Student: The target is small ribosomal subunit protein bS16 from Francisella philomiragia subsp. philomiragia: MVVIRMARGGAKKRPFYRIVVADKRSPRDGRFIEKLGFFNPLAKGGEERLKLDVAKAEAWLAKGAQPSDRVASLIKEAKKVA

The starting binder is an antibody Fv: VH: QVQLQESGPGLVKPSETLSLTCTVSGFSIDHDLNHWVRQAPGKGLEWLGVISPGGNTNYNTPFTSRLTISVDTSKNQFSLKLSSVTAADTAVYYCARFSYIEFSHWGQGTLVTVSS VL: EIVLTQSPDFQSVTPKEKVTITCRASQSVAFFFHWYQQKPDQSPKLLIKHATTLASGIPSRFSGSGSGTDFTLTINSLEAEDAATYYCQQDSSDRDTFGQGTKLEIK

Where do they meet?

Tutor: Mostly on the target's helices, around Leu61 and from Asp69 to Val81. Light-chain Asp91 and Asp96 form salt bridges with target Lys76 and Lys80, respectively, while the heavy chain touches Arg49, Arg70, Glu77, Lys80 and Val81. Numbering is sequential along each chain. All structures and binding outcomes here are computed, not measured.

Student: The first round is heavy-chain D32Y with light-chain S92V. Asp32 grazes target Ser73, and Ser92 hydrogen-bonds to target Lys79. Is this a stronger binder?

Tutor: No, it is predicted to be far weaker. No reliable pose emerges, so contacts cannot explain the loss.

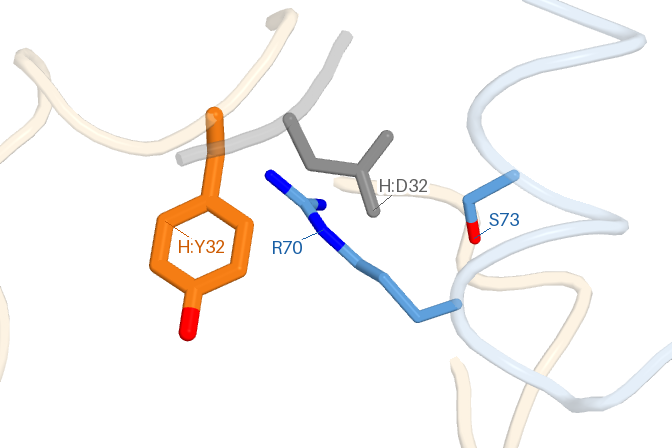
Heavy-chain D32Y overlaid on the starting pose near target Arg70 and Ser73, with the old side chain gray, the new orange and target residues blue. The close-ups each come from a single predicted structure, whose polar contacts are dashed; some don't hold up in repeat predictions, and the text doesn't count them.

Student: Tell me if heavy-chain D30S with light-chain K49R compromises binding. Asp30 brushes target Arg49, and framework Lys49 forms a salt bridge with target Asp69.

Tutor: No, predicted binding is intact. Serine makes a similarly faint contact and arginine preserves the bridge, so either positive side chain seems to serve. The start remains our baseline, the design to beat.

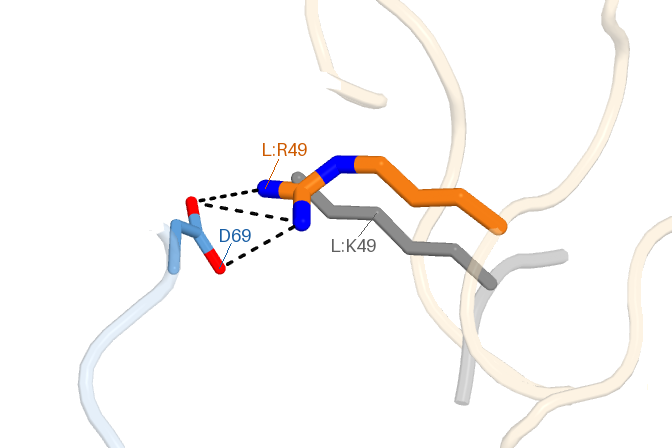
Light-chain K49R beside target Asp69.

Student: Does heavy-chain P53R/F98Y loosen the hold? Pro53 rests against target Arg49, and Phe98 just reaches target Lys76.

Tutor: Yes, the predicted hold is reduced. The pose is uncertain, so repulsion between the new arginine and target Arg49 is only a possibility.

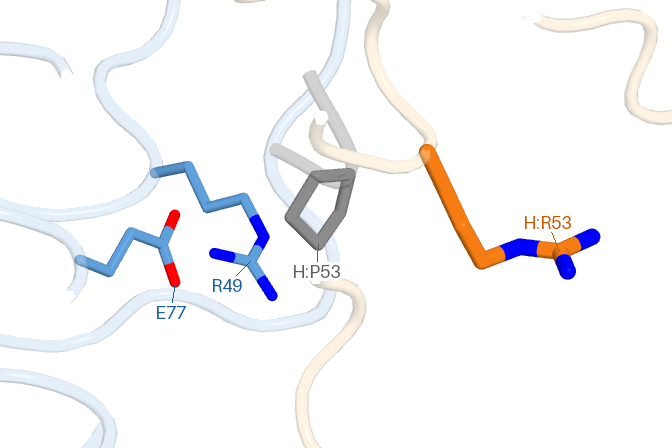
Heavy-chain P53R overlaid on the baseline pose near target Arg49 and Glu77.

Student: Characterise the outcome of light-chain F31I/D94Y. Phe31 lies against target Leu61 and Pro67, while Asp94 skims target Lys79 and Lys80.

Tutor: Severely impaired binding is predicted. Without a dependable pose, the cause stays open.

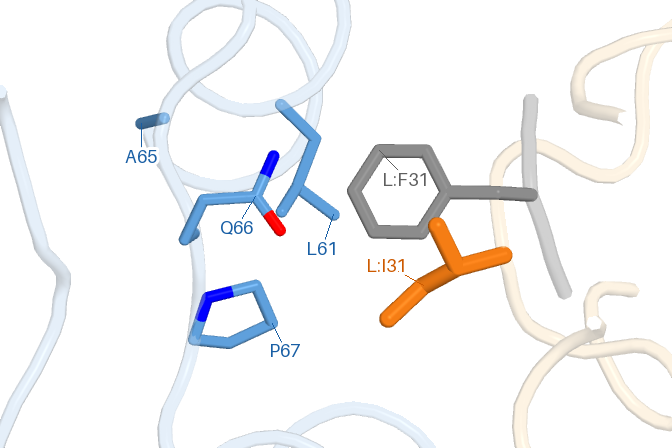
Light-chain F31I with target Leu61, Ala65, Gln66 and Pro67.

Student: Light-chain A30Y/D94K changes that aspartate again, along with Ala30, which has no steady contact. Keep, cut, or indifferent?

Tutor: Keep; predicted binding improves, making this the baseline. Tyr30 in CDR-L1 covers target Glu58, Leu61 and Ala62, and Lys94 leans on target Lys80, although heavy-chain His35, Val50 and Asn58 lose their contacts with Lys80. The ring plausibly buries helix surface beyond alanine's reach, but either replacement could contribute.

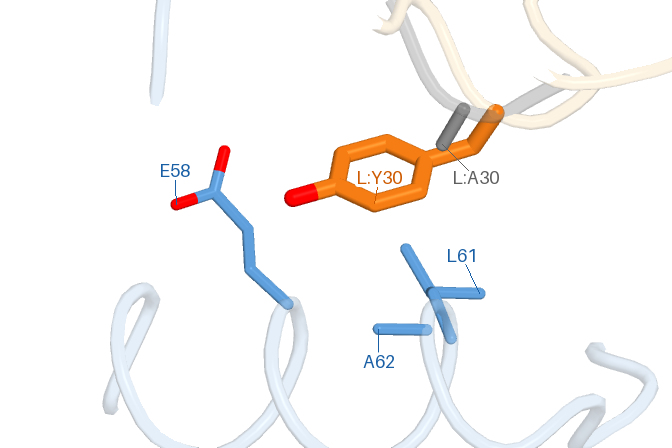
Light-chain A30Y with target Glu58, Leu61 and Ala62.

Student: Light-chain Y30R/F32V replaces that tyrosine and Phe32, which contacts target Leu61, Ala72 and Lys76. Is this variant stronger?

Tutor: No, it is modelled as weaker. Arg30 only grazes target Glu58 and Ala62, and Val32 makes no lasting contact. Losing both rings around Leu61 probably outweighs the new heavy-chain contacts elsewhere.

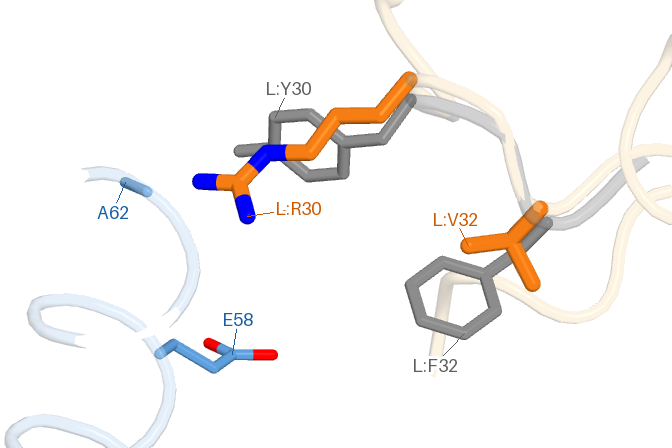
Light-chain Y30R/F32V near target Glu58 and Ala62, with the old binder overlaid on the new pose.

Student: Tell me if heavy-chain D32Q/N56I compromises binding. Asp32 lightly touches target Ser73, and Asn56 sits against target Val81.

Tutor: Yes, predicted binding is compromised. Gln32 has no stable contact, and Ile56 still meets Val81 while heavy-chain Ser52 loses it. Other contacts form, so the reason is unclear.

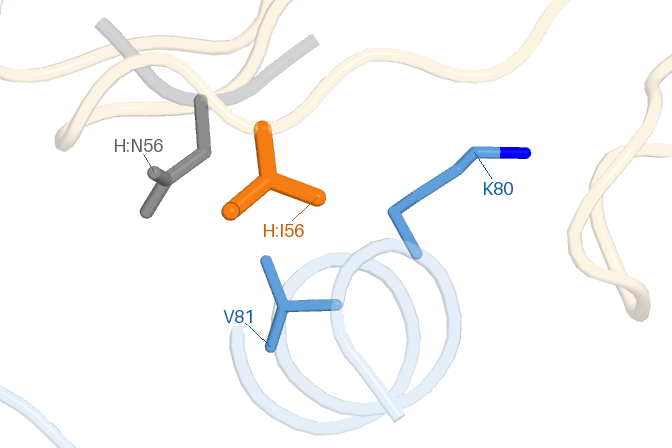
Heavy-chain N56I beside target Lys80 and Val81.

Student: Does heavy-chain S99E with light-chain S92W reduce the hold? Ser99 brushes target Ser73 and Lys76, and Ser92 hydrogen-bonds to target Lys79.

Tutor: No, the predicted hold becomes much firmer, and both replacements join the baseline. Trp92 in CDR-L3 keeps the backbone hydrogen bond and spreads across target Glu58, Leu61 and Lys79, while Glu99 remains peripheral. Hydrogen bonds also appear from heavy-chain Asn58 to target Lys80, heavy-chain Tyr100 to target Arg70, and light-chain Tyr30 to target Glu58. Tryptophan's broad ring suits leucine and the carbon stems of charged side chains, a likely benefit, though its share is not isolated.

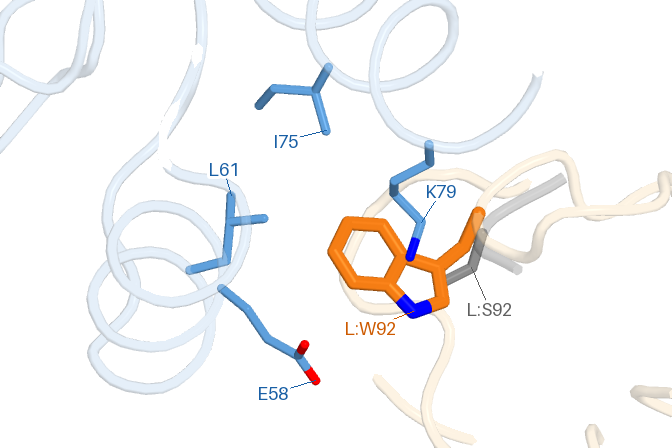
Light-chain S92W with target Glu58, Leu61, Ile75 and Lys79.

Student: Characterise heavy-chain P53E with light-chain D96Y. Pro53 touches target Arg49, and Asp96 pairs with target Lys80.

Tutor: Greatly impaired binding, by prediction. Glu53 finds no steady partner, and heavy-chain contacts with target Glu77 and Val81 disappear. Tyr96 touches and hydrogen-bonds to Lys80, but a neutral ring may be a poor substitute for an opposite charge.

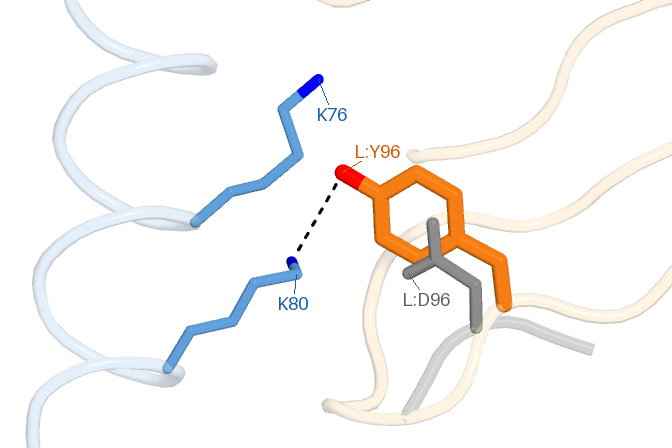
Light-chain D96Y near target Lys76 and Lys80.

Student: Give me a call on heavy-chain H31E with light-chain D91W. His31 makes a backbone hydrogen bond to target Arg49, and Asp91 a salt bridge with target Lys76.

Tutor: Cut; computed binding worsens sharply. Glu31 retains its bond. Trp91 contacts target Ala72 and Lys76, with a backbone hydrogen bond to the latter, but the salt bridge goes and light-chain Phe32 loses Lys76. That lysine probably needs its acidic partner.

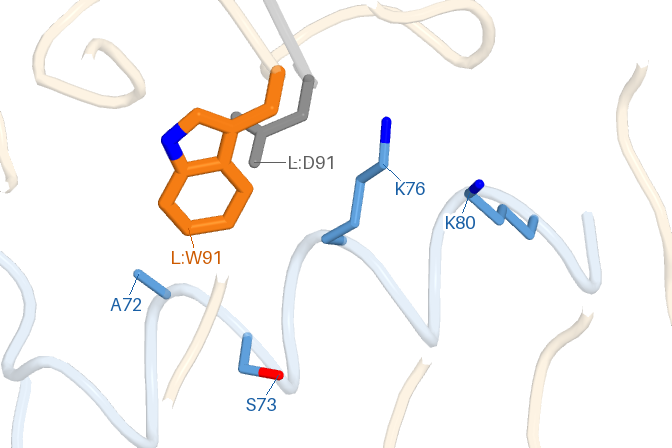
Light-chain D91W with target Ala72, Ser73, Lys76 and Lys80.

Student: Is heavy-chain L33D with light-chain W92L a stronger binder? Leu33 rests on target Glu77, and Trp92 covers target Glu58, Leu61 and Lys79.

Tutor: No, it is predicted to be much weaker, with no trustworthy pose. Aspartate might repel Glu77, and leucine might cover less surface than tryptophan.

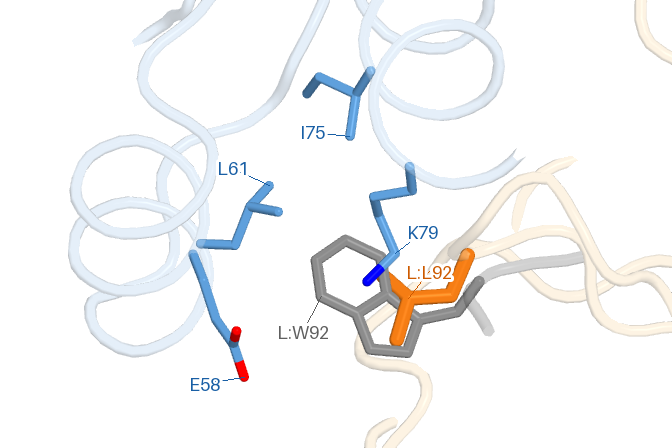
Light-chain W92L overlaid on the baseline pose near target Glu58, Leu61, Ile75 and Lys79.

Student: Tell me if heavy-chain D30K with light-chain F31V compromises binding. Asp30 grazes target Arg49, and Phe31 now just brushes target Ala65.

Tutor: No, expected binding is intact, and the baseline stands. Lys30 has no persistent contact, while Val31 meets target Pro67. Both positions seem peripheral in this design.

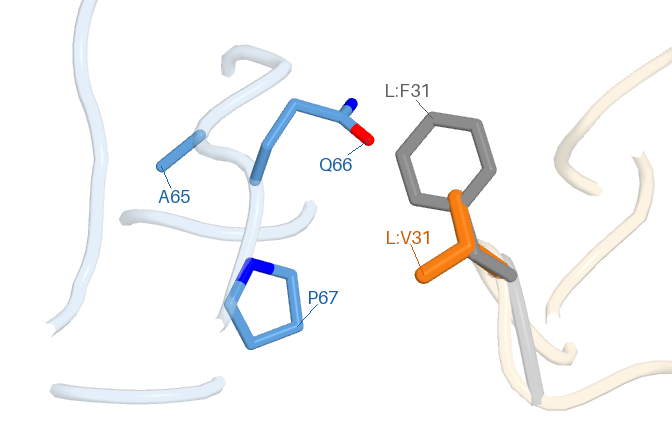
Light-chain F31V beside target Ala65, Gln66 and Pro67.

Student: Does heavy-chain H31D/N58H reduce the hold? His31 bonds through its backbone to target Arg49, and Asn58 touches target Lys80 and hydrogen-bonds to its backbone.

Tutor: Yes, the modelled hold is reduced. Both new residues preserve those contacts, so the cause may be indirect: despite gains elsewhere, heavy-chain Ser52 and Asn56 lose target Val81, and heavy-chain Tyr100 loses its bond to target Arg70.

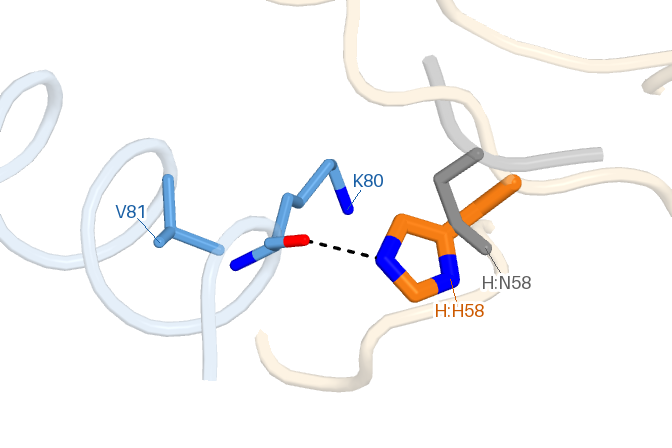
Heavy-chain N58H with target Lys80 and Val81.

Student: Characterise heavy-chain Y100S with light-chain W92E. Tyr100 in CDR-H3 spans target Asp69, Arg70 and Ser73, and Trp92 spans target Glu58, Leu61 and Lys79.

Tutor: Heavily impaired binding is predicted. Ser100 scarcely reaches Ser73. Glu92 forms a salt bridge with Lys79 but sits near the like-charged Glu58, which light-chain Tyr30 no longer contacts. The new bridge apparently cannot offset that repulsion and the loss of two rings.

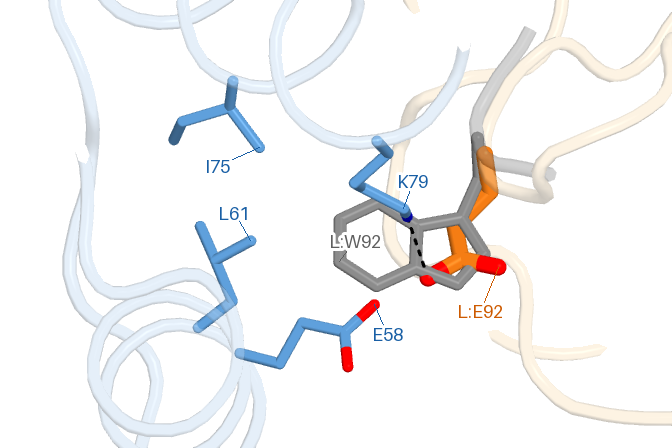
Light-chain W92E among target Glu58, Leu61, Ile75 and Lys79.

Student: Heavy-chain S52E with light-chain F32L: keep, cut, or indifferent? Ser52 touches target Val81, and Phe32 nestles among target Leu61, Ala72, Ile75 and Lys76.

Tutor: Cut; predicted binding worsens greatly, and the pose is unresolved. Glutamate may sit poorly against valine, or leucine may underfill the ring's space.

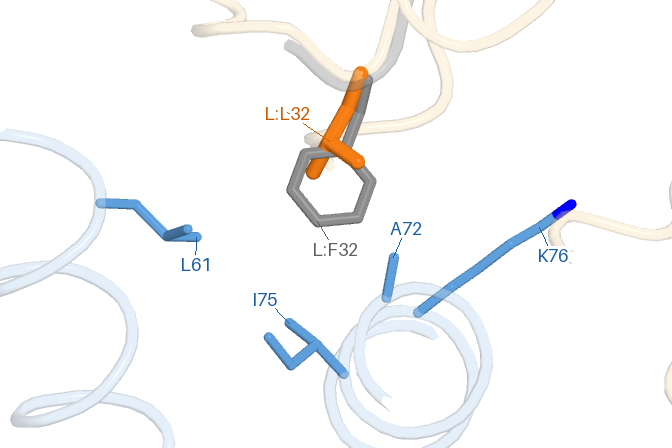
Light-chain F32L with target Leu61, Ala72, Ile75 and Lys76.

Student: Light-chain F32I/W92R replaces two rings that touch target Leu61. Is it stronger?

Tutor: No, it is computed to be far weaker. There is no convincing pose to inspect, but lost aromatic packing would fit the other results at both positions.

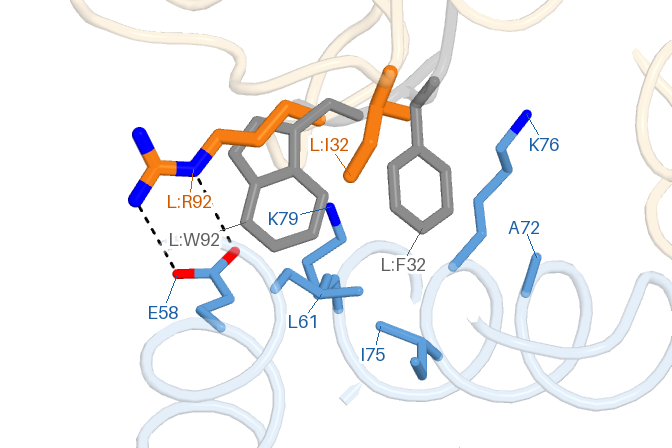
Light-chain F32I/W92R with target Glu58, Leu61, Ala72, Ile75, Lys76 and Lys79.

Student: Which design comes out best?

Tutor: The one carrying heavy-chain S99E and light-chain A30Y/S92W/D94K, with a confidently modelled interface and far better predicted binding than the start: VH: QVQLQESGPGLVKPSETLSLTCTVSGFSIDHDLNHWVRQAPGKGLEWLGVISPGGNTNYNTPFTSRLTISVDTSKNQFSLKLSSVTAADTAVYYCARFEYIEFSHWGQGTLVTVSS VL: EIVLTQSPDFQSVTPKEKVTITCRASQSVYFFFHWYQQKPDQSPKLLIKHATTLASGIPSRFSGSGSGTDFTLTINSLEAEDAATYYCQQDWSKRDTFGQGTKLEIK

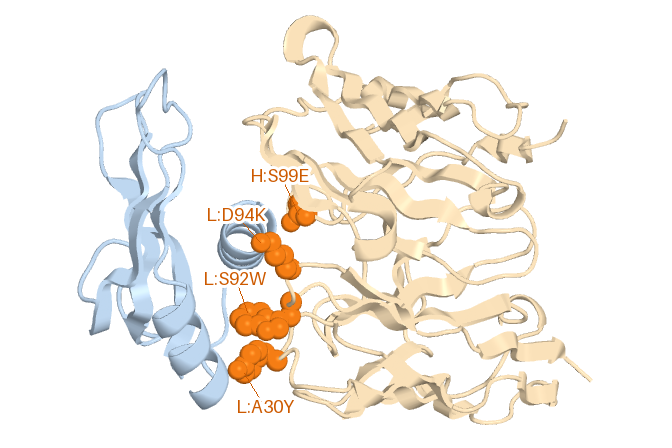
The final complex, with the target pale blue, the binder pale orange and side chains that differ from the start as orange spheres.

Student: What does this target want from a binder?

Tutor: The predictions favor aromatic side chains around target Leu61, supplied by light-chain Tyr30, Phe32 and Trp92, and another at heavy-chain Tyr100, against target Arg70. They also favor matched charges: light-chain Asp91 and Asp96 facing target Lys76 and Lys80, and lysine or arginine at light-chain position 49 facing target Asp69. Heavy-chain Leu33, Ser52, Pro53, Asn56 and Asn58 provide uncharged contacts with target Arg49, Glu77, Lys80 and Val81.

Because replacements come in pairs, each preference is an inference. Still, the predictions argue against trading those rings for aliphatic, small or charged side chains, exchanging the salt-bridging aspartates for bulk, or putting charges at heavy-chain positions 33, 52 and 53.